Reading a nanobody interface through its side-chain swaps

The target is a DUF4102 domain-containing protein from Gammaproteobacteria, or possibly one domain of it: MYIDHDCVEWVKGLYSNPSNSSSTELEVSDTEIIGLKNLSGKTGNKRFLLRYKFNTRKCSITIGRFPDIDINQARKVVRKYKGMIADGIEPKV

The starting binder is a 123-residue nanobody: EVQLLESGGGEVQPGGSLRLSCAASGFTLSNYDTSWYRQAPGKQREWVSIIYRFGVTLYAESVKGRFTISRDNAKNTLYLQMSSLRAEDTAVYYCARSEAFYDDPDDPPIDYWGQGTLVTVKP

Predicted complex (target, then binder):
Amino acid sequence: MYIDHDCVEWVKGLYSNPSNSSSTELEVSDTEIIGLKNLSGKTGNKRFLLRYKFNTRKCSITIGRFPDIDINQARKVVRKYKGMIADGIEPKV
Amino acid sequence: EVQLLESGGGEVQPGGSLRLSCAASGFTLSNYDTSWYRQAPGKQREWVSIIYRFGVTLYAESVKGRFTISRDNAKNTLYLQMSSLRAEDTAVYYCARSEAFYDDPDDPPIDYWGQGTLVTVKP
């Protein structure tokens, strides 16, 4: 949300559902890449996640932690995963 | 059973080089994102580098340009080539397999760790 300038666009995209929420973390969607999520804890811990569907199953895979990787690096990695999915190759083994 | 076994640690002079190896068993290395972490005495374990299953590599800023992560799929082995070593690189180095199936945001997102190999850069 306000954690750095790279994340601001995600917060705008997520106003429709704040209630994912029982937990210590807030999930916001990236405005550029469908399925890329930023998970933020109450103390500011951050992680990038890809949520996707494969053969009708809802799946997710961890991309990496901020600031170990930044949003642009996360987007690059997610584009590769989405290419695998488009080719019919499941990212989960 | 999944196992990760690091080797190649040792003592080295500043400016020296080492190559760490991580032999993986119980899974095919190229089907997973795999990474190196390190832990210096008295510090928390920190991320060093990752290689994604499709071959993209990323590095922590502190090691960028000096360390190279790679893998040999035929040997099912992950490597970390370290060069221009500094005293600050002294740590136990761990290889790790990323959680592919788990979306719990707890840190780090790792389902298996190796036992570690010690790298000491002498002053």
């Amino acid at each position: 949300m306000y954690i750095d300038h790279d994340c601001v666009e995600w917060v705008k995209g997520l106003y429709s559902n704040p209630s994912n929420s029982s937990s210590t973390e807030l999930e916001v969607s990236d405005t550029e890449i469908i399925g890329l999520k930023n998970l933020s804890g109450k103390t500011g811990n951050k992680r990038f996640l890809l949520r996707y569907k494969f053969n009708t199953r809802k799946c997710s895979i961890t991309i990496g932690r901020f600031p170990d990787i930044d949003i642009n690096q996360a987007r690059k990695v997610v584009r590769k995963y989405k290419g695998m999915i488009a080719d019919g190759i499941e990212p989960k083994v | 059973e999944v196992q990760l076994l690091e080797s190649g640690g040792g003592e080295v002079q500043p400016g020296g080089s080492l190559r760490l190896s991580c032999a993986a068993s119980g899974f095919t290395l190229s089907n997973y994102d795999t990474s190196w972490y390190r832990q210096a005495p008295g510090k928390q374990r920190e991320w060093v580098s990752i290689i994604y299953r499709f071959g993209v590599t990323l590095y922590a800023e502190s090691v960028k340009g000096r360390f190279t992560i790679s893998r040999d799929n035929a040997k099912n082995t992950l490597y970390l080539q370290m060069s221009s070593l500094r005293a600050e690189d002294t740590a136990v180095y761990y290889c790790a397999r990323s959680e592919a199936f788990y979306d719990d945001p707890d840190d780090p997102p790792i389902d298996y760790w190796g036992q570690g190999t010690l790298v000491t850069v002498k002053p």

Numbering runs sequentially along each chain, without an antibody scheme. Every structure and binding outcome here is a computer prediction, not a measurement.

The site spans a helix, strands and loops. The target helix bearing Val77, Lys80 and Tyr81 faces the binder's second recognition loop, CDR2. Target strand residues Arg47, Thr62 and Arg65 form a basic surface for CDR3, while CDR1 reaches the target's tail at Val93. All swaps are in the binder, and each candidate is built on the best design so far, called the reference.

The first candidate swaps Phe54 to Tyr and Pro105 to Arg. In CDR2, Phe54 rests against target Val77, Lys80 and Tyr81; in CDR3, the Pro105 backbone hydrogen-bonds to target Arg47. Provided both swaps are present, the binder's hold is predicted to loosen greatly. No reliable binding arrangement emerges, so causes are guesses: the added hydroxyl may be awkward to bury, or the two arginines may repel.

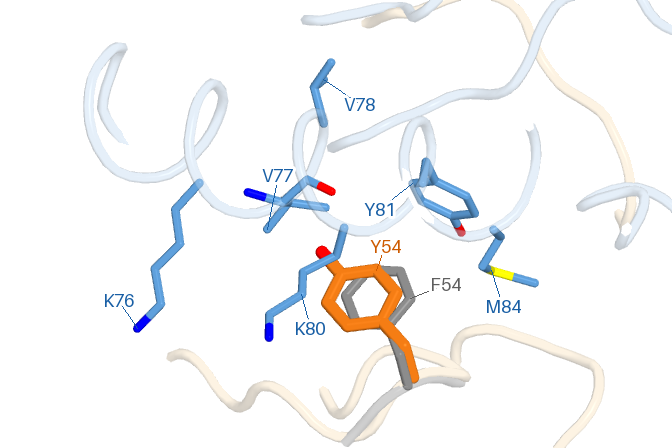
Phe54 to Tyr overlaid on the reference pose, with the old side chain gray, the new one orange, and target residues including Val77, Lys80 and Tyr81 blue. Throughout, dashed lines are the polar contacts of just the one model drawn; the text counts only contacts that most of the models share.

Next come Phe54 to Asn, Val56 to Ala and Ile110 to Leu. Val56 joins Phe54 against target Lys80, while Ile110 in CDR3 has no lasting contact. With these swaps, the binder likely ranks far below the reference. Its placement is uncertain, but shrinking two nonpolar side chains plausibly leaves the helix poorly covered.

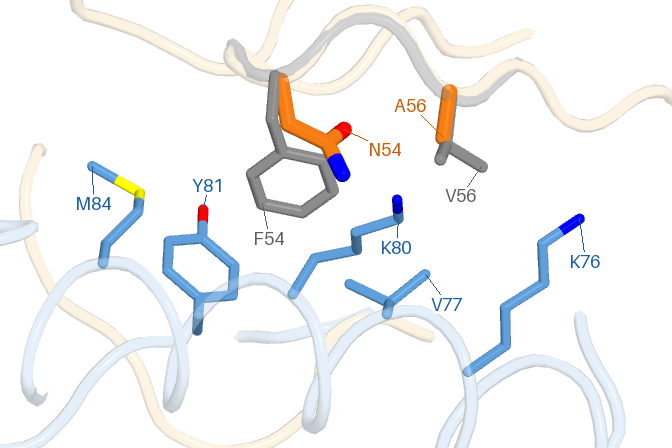
Phe54 to Asn and Val56 to Ala, overlaid near target Val77, Lys80 and Tyr81.

The third candidate pairs Arg53 to Asn with Val56 to Ile. Arg53 in CDR2 lies against target Tyr81, hydrogen-bonding to it and to the target's Pro91 backbone. Predicted binding deteriorates sharply versus the reference. The new contacts are unresolved, though asparagine is probably too short to bridge both partners.

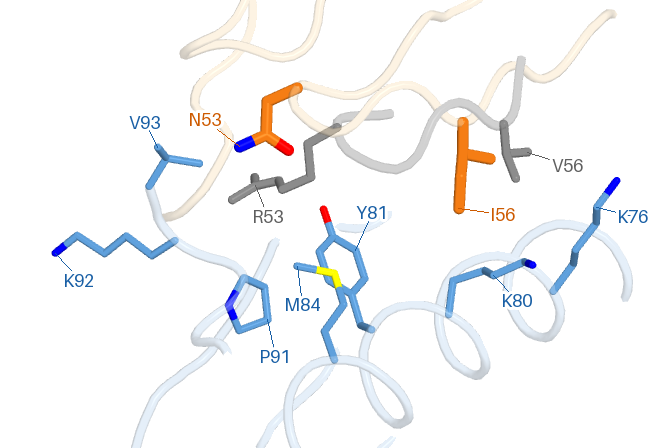
Arg53 to Asn and Val56 to Ile beside target Lys80, Tyr81 and Pro91.

Tyr52 to Ile comes with Phe101 to Tyr. Binder Tyr52, in CDR2, hydrogen-bonds to the target's Ile63 backbone and touches Val77; Phe101, in CDR3, grazes target Ser60 and Lys92. Placed in the reference, the pair shifts modelled binding very unfavorably. No clear pose results, perhaps because isoleucine has neither tyrosine's reach nor its hydroxyl.

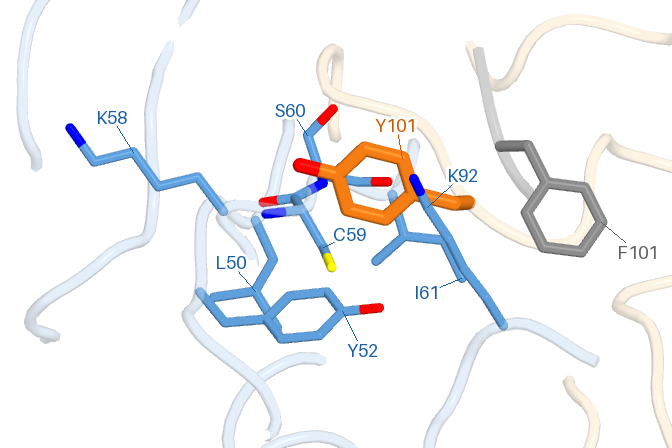
Phe101 to Tyr, overlaid near target Ser60, Ile61 and Lys92.

The fifth candidate combines Tyr52 to Gln, Ala100 to Phe and Asp103 to Leu. In CDR3, Ala100 brushes target Lys92, and Asp103 brushes target Arg51 and Ser60. With all three present, the predicted grip weakens greatly, and the binder finds no definite position. Losing the Tyr52 ring could be responsible, as could putting greasy groups beside charged ones.

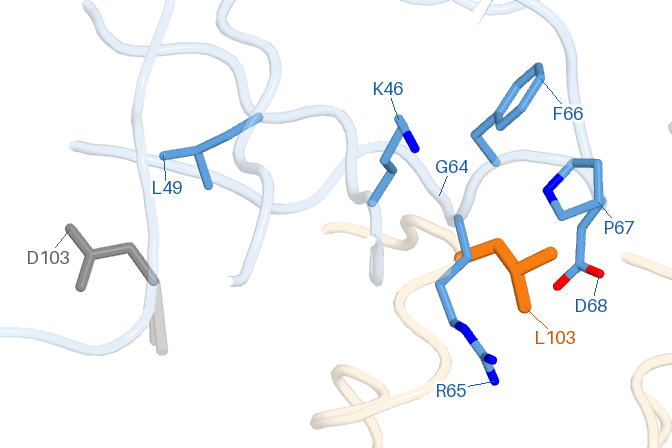
Asp103 to Leu, overlaid near target Leu49, Arg65 and Asp68.

Asp33 to Asn, Phe101 to Arg and Asp107 to Leu follow. Asp33 in CDR1 hydrogen-bonds to target Tyr81, and Asp107 in CDR3 forms a salt bridge with target Arg65. This candidate likely ranks far below the reference. Its contacts cannot be assigned, but removing two negative charges and adding a positive one probably suits this basic site poorly.

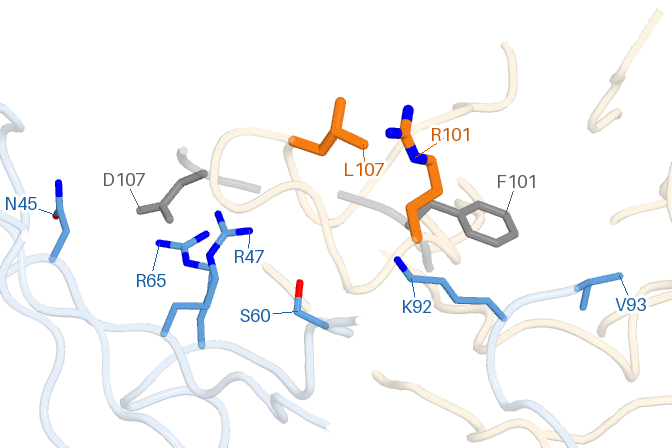
Asp107 to Leu and Phe101 to Arg, overlaid near target Arg47, Arg65 and Lys92.

The seventh candidate carries Phe54 to Tyr, Val56 to Gln and Asp107 to Thr, altering two helix contacts and the bridge to target Arg65. Computed binding falls steeply against the reference, with no dependable pose. Added polarity at the helix and the lost charge may both contribute.

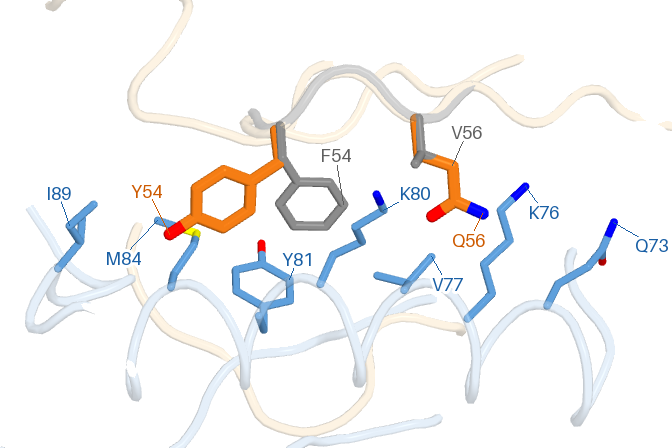
Phe54 to Tyr and Val56 to Gln, overlaid near target Lys76, Val77, Lys80 and Tyr81.

Phe54 to Leu replaces the ring on the target helix, while Glu99 to Asp shortens a CDR3 residue without a stable partner. Together they shift predicted binding strongly for the worse. The geometry is unresolved, but the result hints that hydrophobicity alone cannot replace a flat ring at position 54.

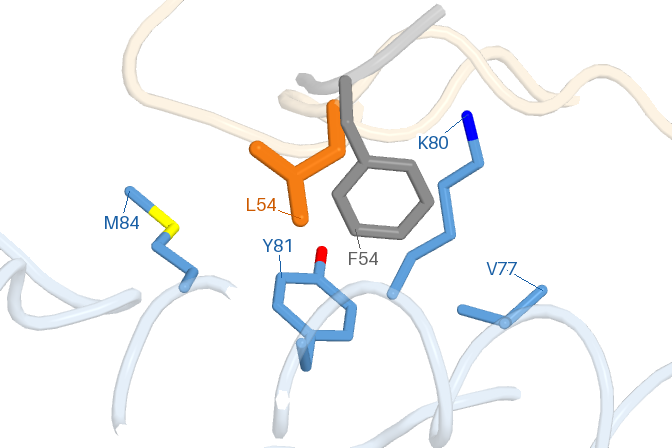
Phe54 to Leu beside target Val77, Lys80, Tyr81 and Met84.

The ninth candidate changes the same two residues, Phe54 to Lys and Glu99 to Asn. With these in place, the hold is expected to loosen greatly. No convincing pose appears; a lysine would plausibly lose the ring's packing and be repelled by target Lys80.

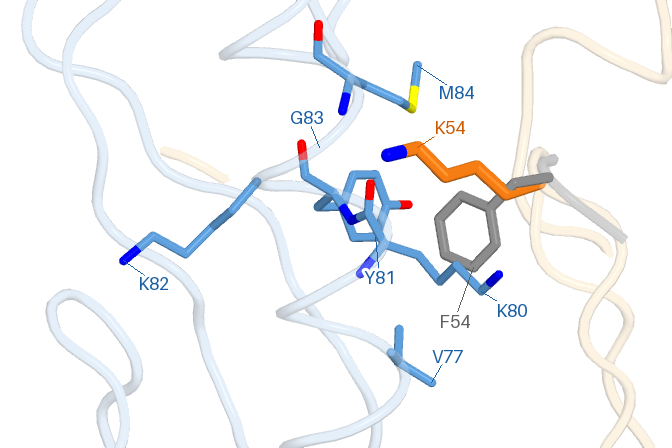
Phe54 to Lys, overlaid near target Val77, Lys80 and Tyr81.

Three CDR3 neighbors change next: Asp107 to Gly, Pro108 to Asp and Pro109 to Asp. Asp107 pairs with target Arg65, Pro108 has no regular partner, and Pro109 sits against target Thr62. With these swaps, the binder likely ranks above the reference, and all three are carried forward.

The pose shifts. Asp109 takes over the salt bridge to target Arg65, which also hydrogen-bonds to the Gly107 backbone and lightly touches Asp108. Binder Trp47, Tyr52 and Pro105 gain contacts with target Ile69, Tyr81 and Ser40, respectively, while Asp106 loses its backbone bond to target Arg47. Removing two prolines and adding a glycine may free the loop to position its charge better.

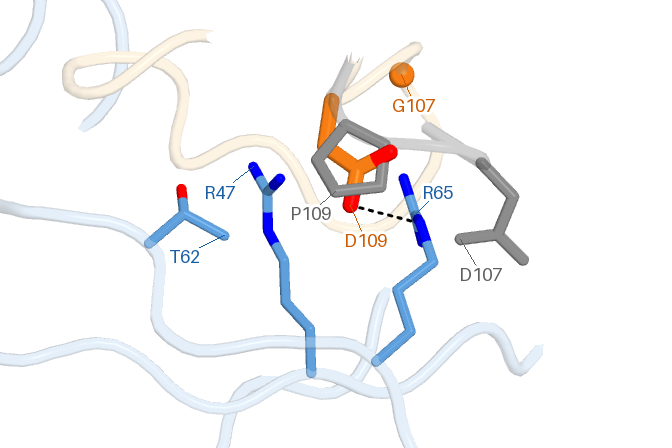
Asp107 to Gly and Pro109 to Asp near target Arg47, Thr62 and Arg65, with the old binder laid onto the new pose.

The eleventh candidate makes Asn31 to Ile and Phe54 to Trp. Asn31 in CDR1 touches target Val93, and Phe54 now reaches target Met84 too. Predicted binding deteriorates sharply versus the new reference. No trustworthy pose remains, and one possibility is that tryptophan is too bulky for this spot.

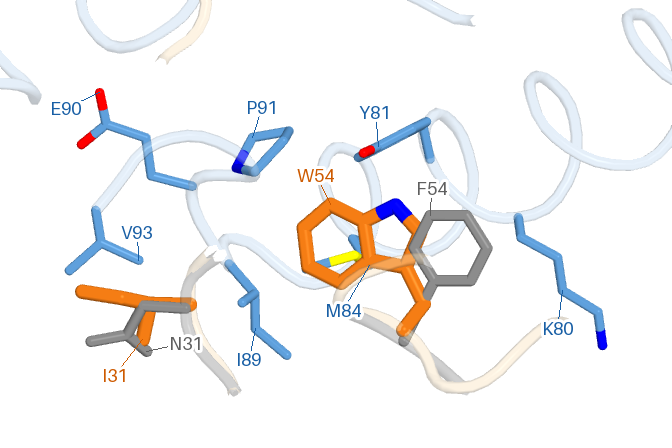
Phe54 to Trp and Asn31 to Ile, overlaid near target Tyr81, Met84 and Val93.

Val56 to Leu is paired with Tyr102 to Gly. Val56 leans on target Lys80, and Tyr102 in CDR3 on target Arg47. Placed in the reference, these swaps shift modelled binding favorably, and both are kept.

Leu56 lies against target Lys76 and Val77, the Gly102 backbone hydrogen-bonds to target Ser60, and Asp109 adds a salt bridge to target Arg47. Binder Tyr52, Phe54 and Asp106 give up contacts with target Tyr81, Met84 and Thr43, respectively. Leucine may fit the helix better, and removing the tyrosine may open Arg47 to Asp109, but the two effects cannot be separated.

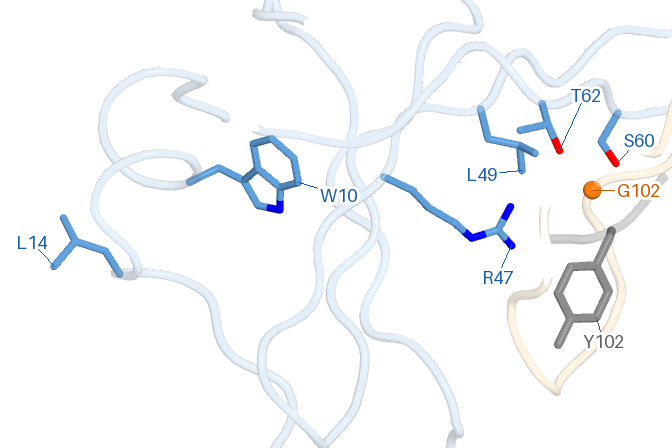
Tyr102 to Gly beside target Arg47, Leu49, Ser60 and Thr62.

The thirteenth candidate has Arg53 to Ile and Gly107 to Asp. Arg53 still links target Tyr81 and Pro91, and the Gly107 backbone bonds to target Arg65. Provided both swaps are present, the predicted hold slackens greatly, leaving the pose in doubt. Isoleucine cannot supply arginine's hydrogen bonds, and the original aspartate may no longer fit the remodelled loop.

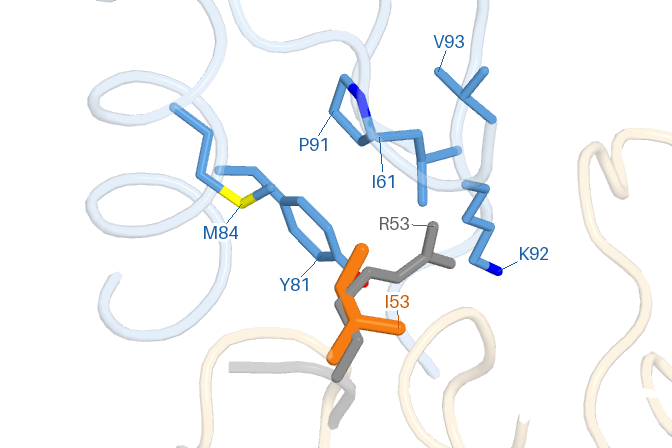
Arg53 to Ile beside target Tyr81, Met84 and Pro91.

Phe54 to Trp returns, with Ala100 to Val. Phe54 covers the helix, while Ala100 skims target Ser60, Ile61, Thr62 and Lys92. This binder likely ranks far below the reference and has no settled placement. Crowding is plausible at either position, though tryptophan has now fared badly with two different companions.

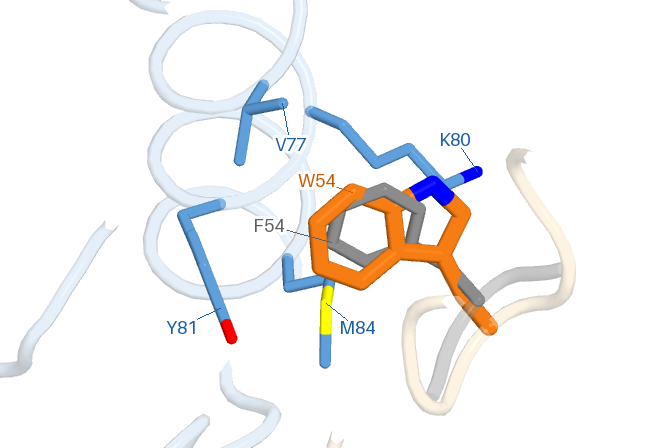
Phe54 to Trp beside target Val77, Lys80, Tyr81 and Met84.

The fifteenth candidate joins Arg53 to Ile with Gly102 to Ser, changing partners of target Tyr81 and Ser60. Computed binding drops steeply versus the reference, and the contacts are undetermined. The repeat casts suspicion on losing Arg53, although serine may also restrict a backbone shape that glycine allows.

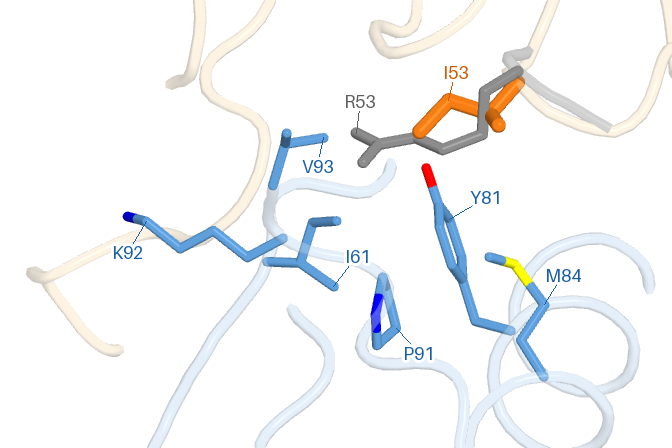
Arg53 to Ile, overlaid near target Tyr81, Pro91 and Lys92.

Asn31 to Asp comes with Asp111 to Tyr. Asn31 touches target Val93, while Asp111 in CDR3 makes no persistent contact. Added to the reference, the pair shifts predicted binding very favorably, and both swaps are carried forward.

Asp31 and its neighbor Tyr32 now rest against target Lys92, which Phe101 leaves, and Arg53 gains contact with target Met84. A negative charge near Lys92 plausibly helps, although no salt bridge is modelled. Tyr111 has no lasting target partner either, so the contacts do not explain any part it plays.

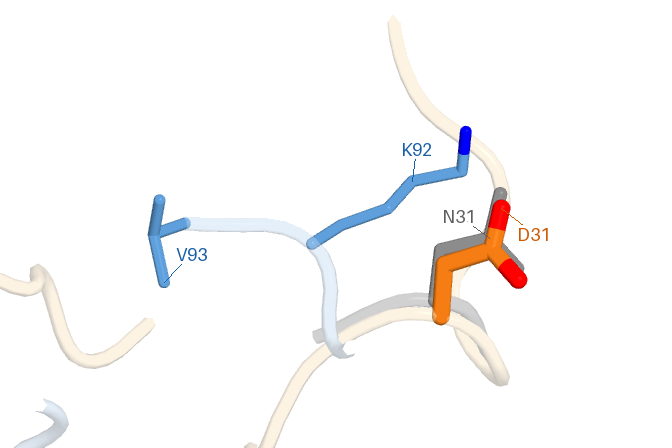
Asn31 to Asp beside target Lys92 and Val93.

The seventeenth candidate makes Phe54 to Asn and Gly102 to Tyr. Phe54 remains on the helix, and the Gly102 backbone now bonds to target Arg47. With both swaps present, the grip is expected to weaken greatly. No firm pose emerges; lost helix packing and a bulky ring returning to CDR3 are both reasonable suspects.

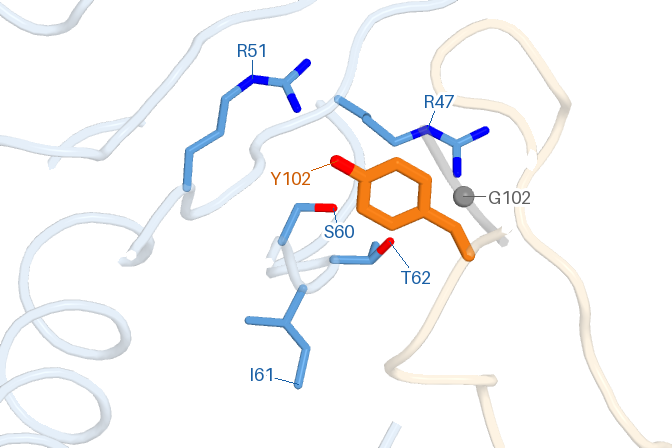
Gly102 to Tyr, overlaid near target Arg47, Ser60 and Thr62.

Phe54 to Asn is then combined with Asp109 to Pro. Asp109 touches target Thr62 and forms salt bridges with target Arg47 and Arg65. This candidate likely ranks far below the reference. Asn54 contacts target Tyr81 and Met84 but no longer Val77 or Lys80, and Pro109 merely grazes target Arg65. Binder Asp31 and Tyr32 also lose target Lys92, and Arg53 loses target Met84, suggesting that the disruption spreads beyond the swapped residues.

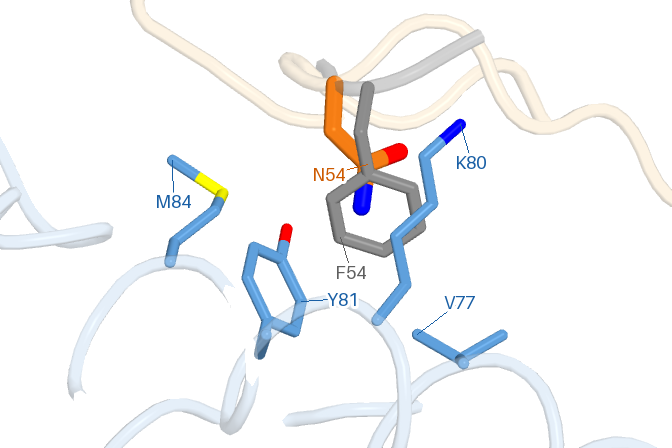
Phe54 to Asn beside target Val77, Lys80, Tyr81 and Met84.

The nineteenth candidate carries Asp33 to Gly, Asp106 to Lys and Asp109 to Asn. Asp33 bonds to target Tyr81, Asp106 to target Thr43, Asn45 and the Lys42 backbone, and Asp109 pairs with target Arg47 and Arg65. Predicted binding deteriorates sharply versus the reference.

Gly33 has no stable contact, Lys106 only brushes target Thr24, Glu25 and Arg47, and Asn109 scarcely reaches target Arg65. Arg53 leaves target Tyr81 for Lys92, which binder Tyr32 releases. Framework Tyr37 gains a hydrogen bond to target Asp68, apparently too little to offset three lost carboxylates.

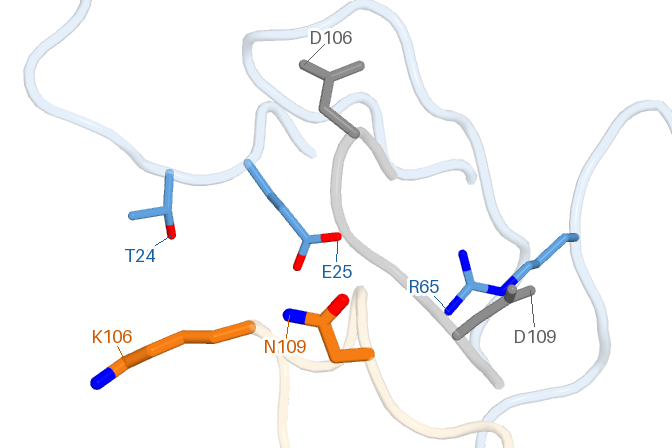
Asp106 to Lys and Asp109 to Asn near target Thr24, Glu25 and Arg65, with the old binder laid onto the new pose.

The best design overall is the sixteenth candidate: EVQLLESGGGEVQPGGSLRLSCAASGFTLSDYDTSWYRQAPGKQREWVSIIYRFGLTLYAESVKGRFTISRDNAKNTLYLQMSSLRAEDTAVYYCARSEAFGDDPDGDDIYYWGQGTLVTVKP

It carries Asn31 to Asp, Val56 to Leu, Tyr102 to Gly, Asp107 to Gly, Pro108 to Asp, Pro109 to Asp and Asp111 to Tyr. Its interface is confidently modelled, and its predicted binding is far better than the starting design's.

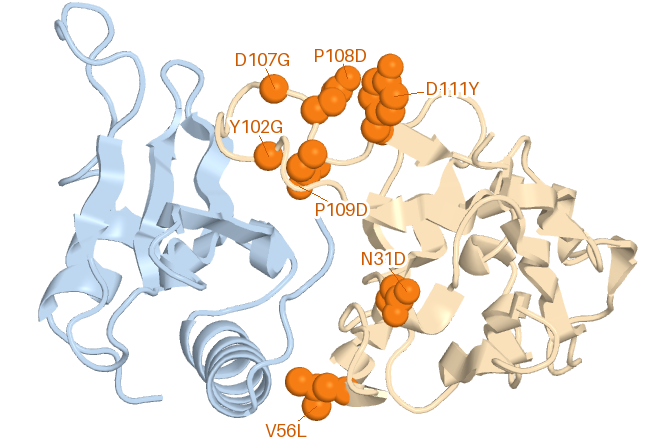
The whole final complex, with the target pale blue, the binder pale orange and side chains that differ from the start as orange spheres.

Because swaps always come in groups, lessons about single positions are inferences. At the target helix, the predictions favor phenylalanine at binder position 54, with nonpolar support from Leu56 and Leu58. Every candidate replacing that ring fares far worse, whether the substitute is larger, aliphatic, polar or charged. They also favor keeping Tyr52 for its bond to the target's Ile63 backbone, and Asp33 and the long Arg53 for their bonds to target Tyr81.

Across the basic surface, the predictions favor well-placed acids: Asp109 between target Arg47 and Arg65, Asp106 beside target Thr43 and Asn45, and Asp31 near target Lys92. Glycines at binder positions 102 and 107 seem to let the CDR3 backbone approach target Arg47. The predictions discourage stripping those acids, adding positive charge or bulk to the contacting stretch of CDR3, and replacing the binder's Tyr52, Arg53 or Phe54.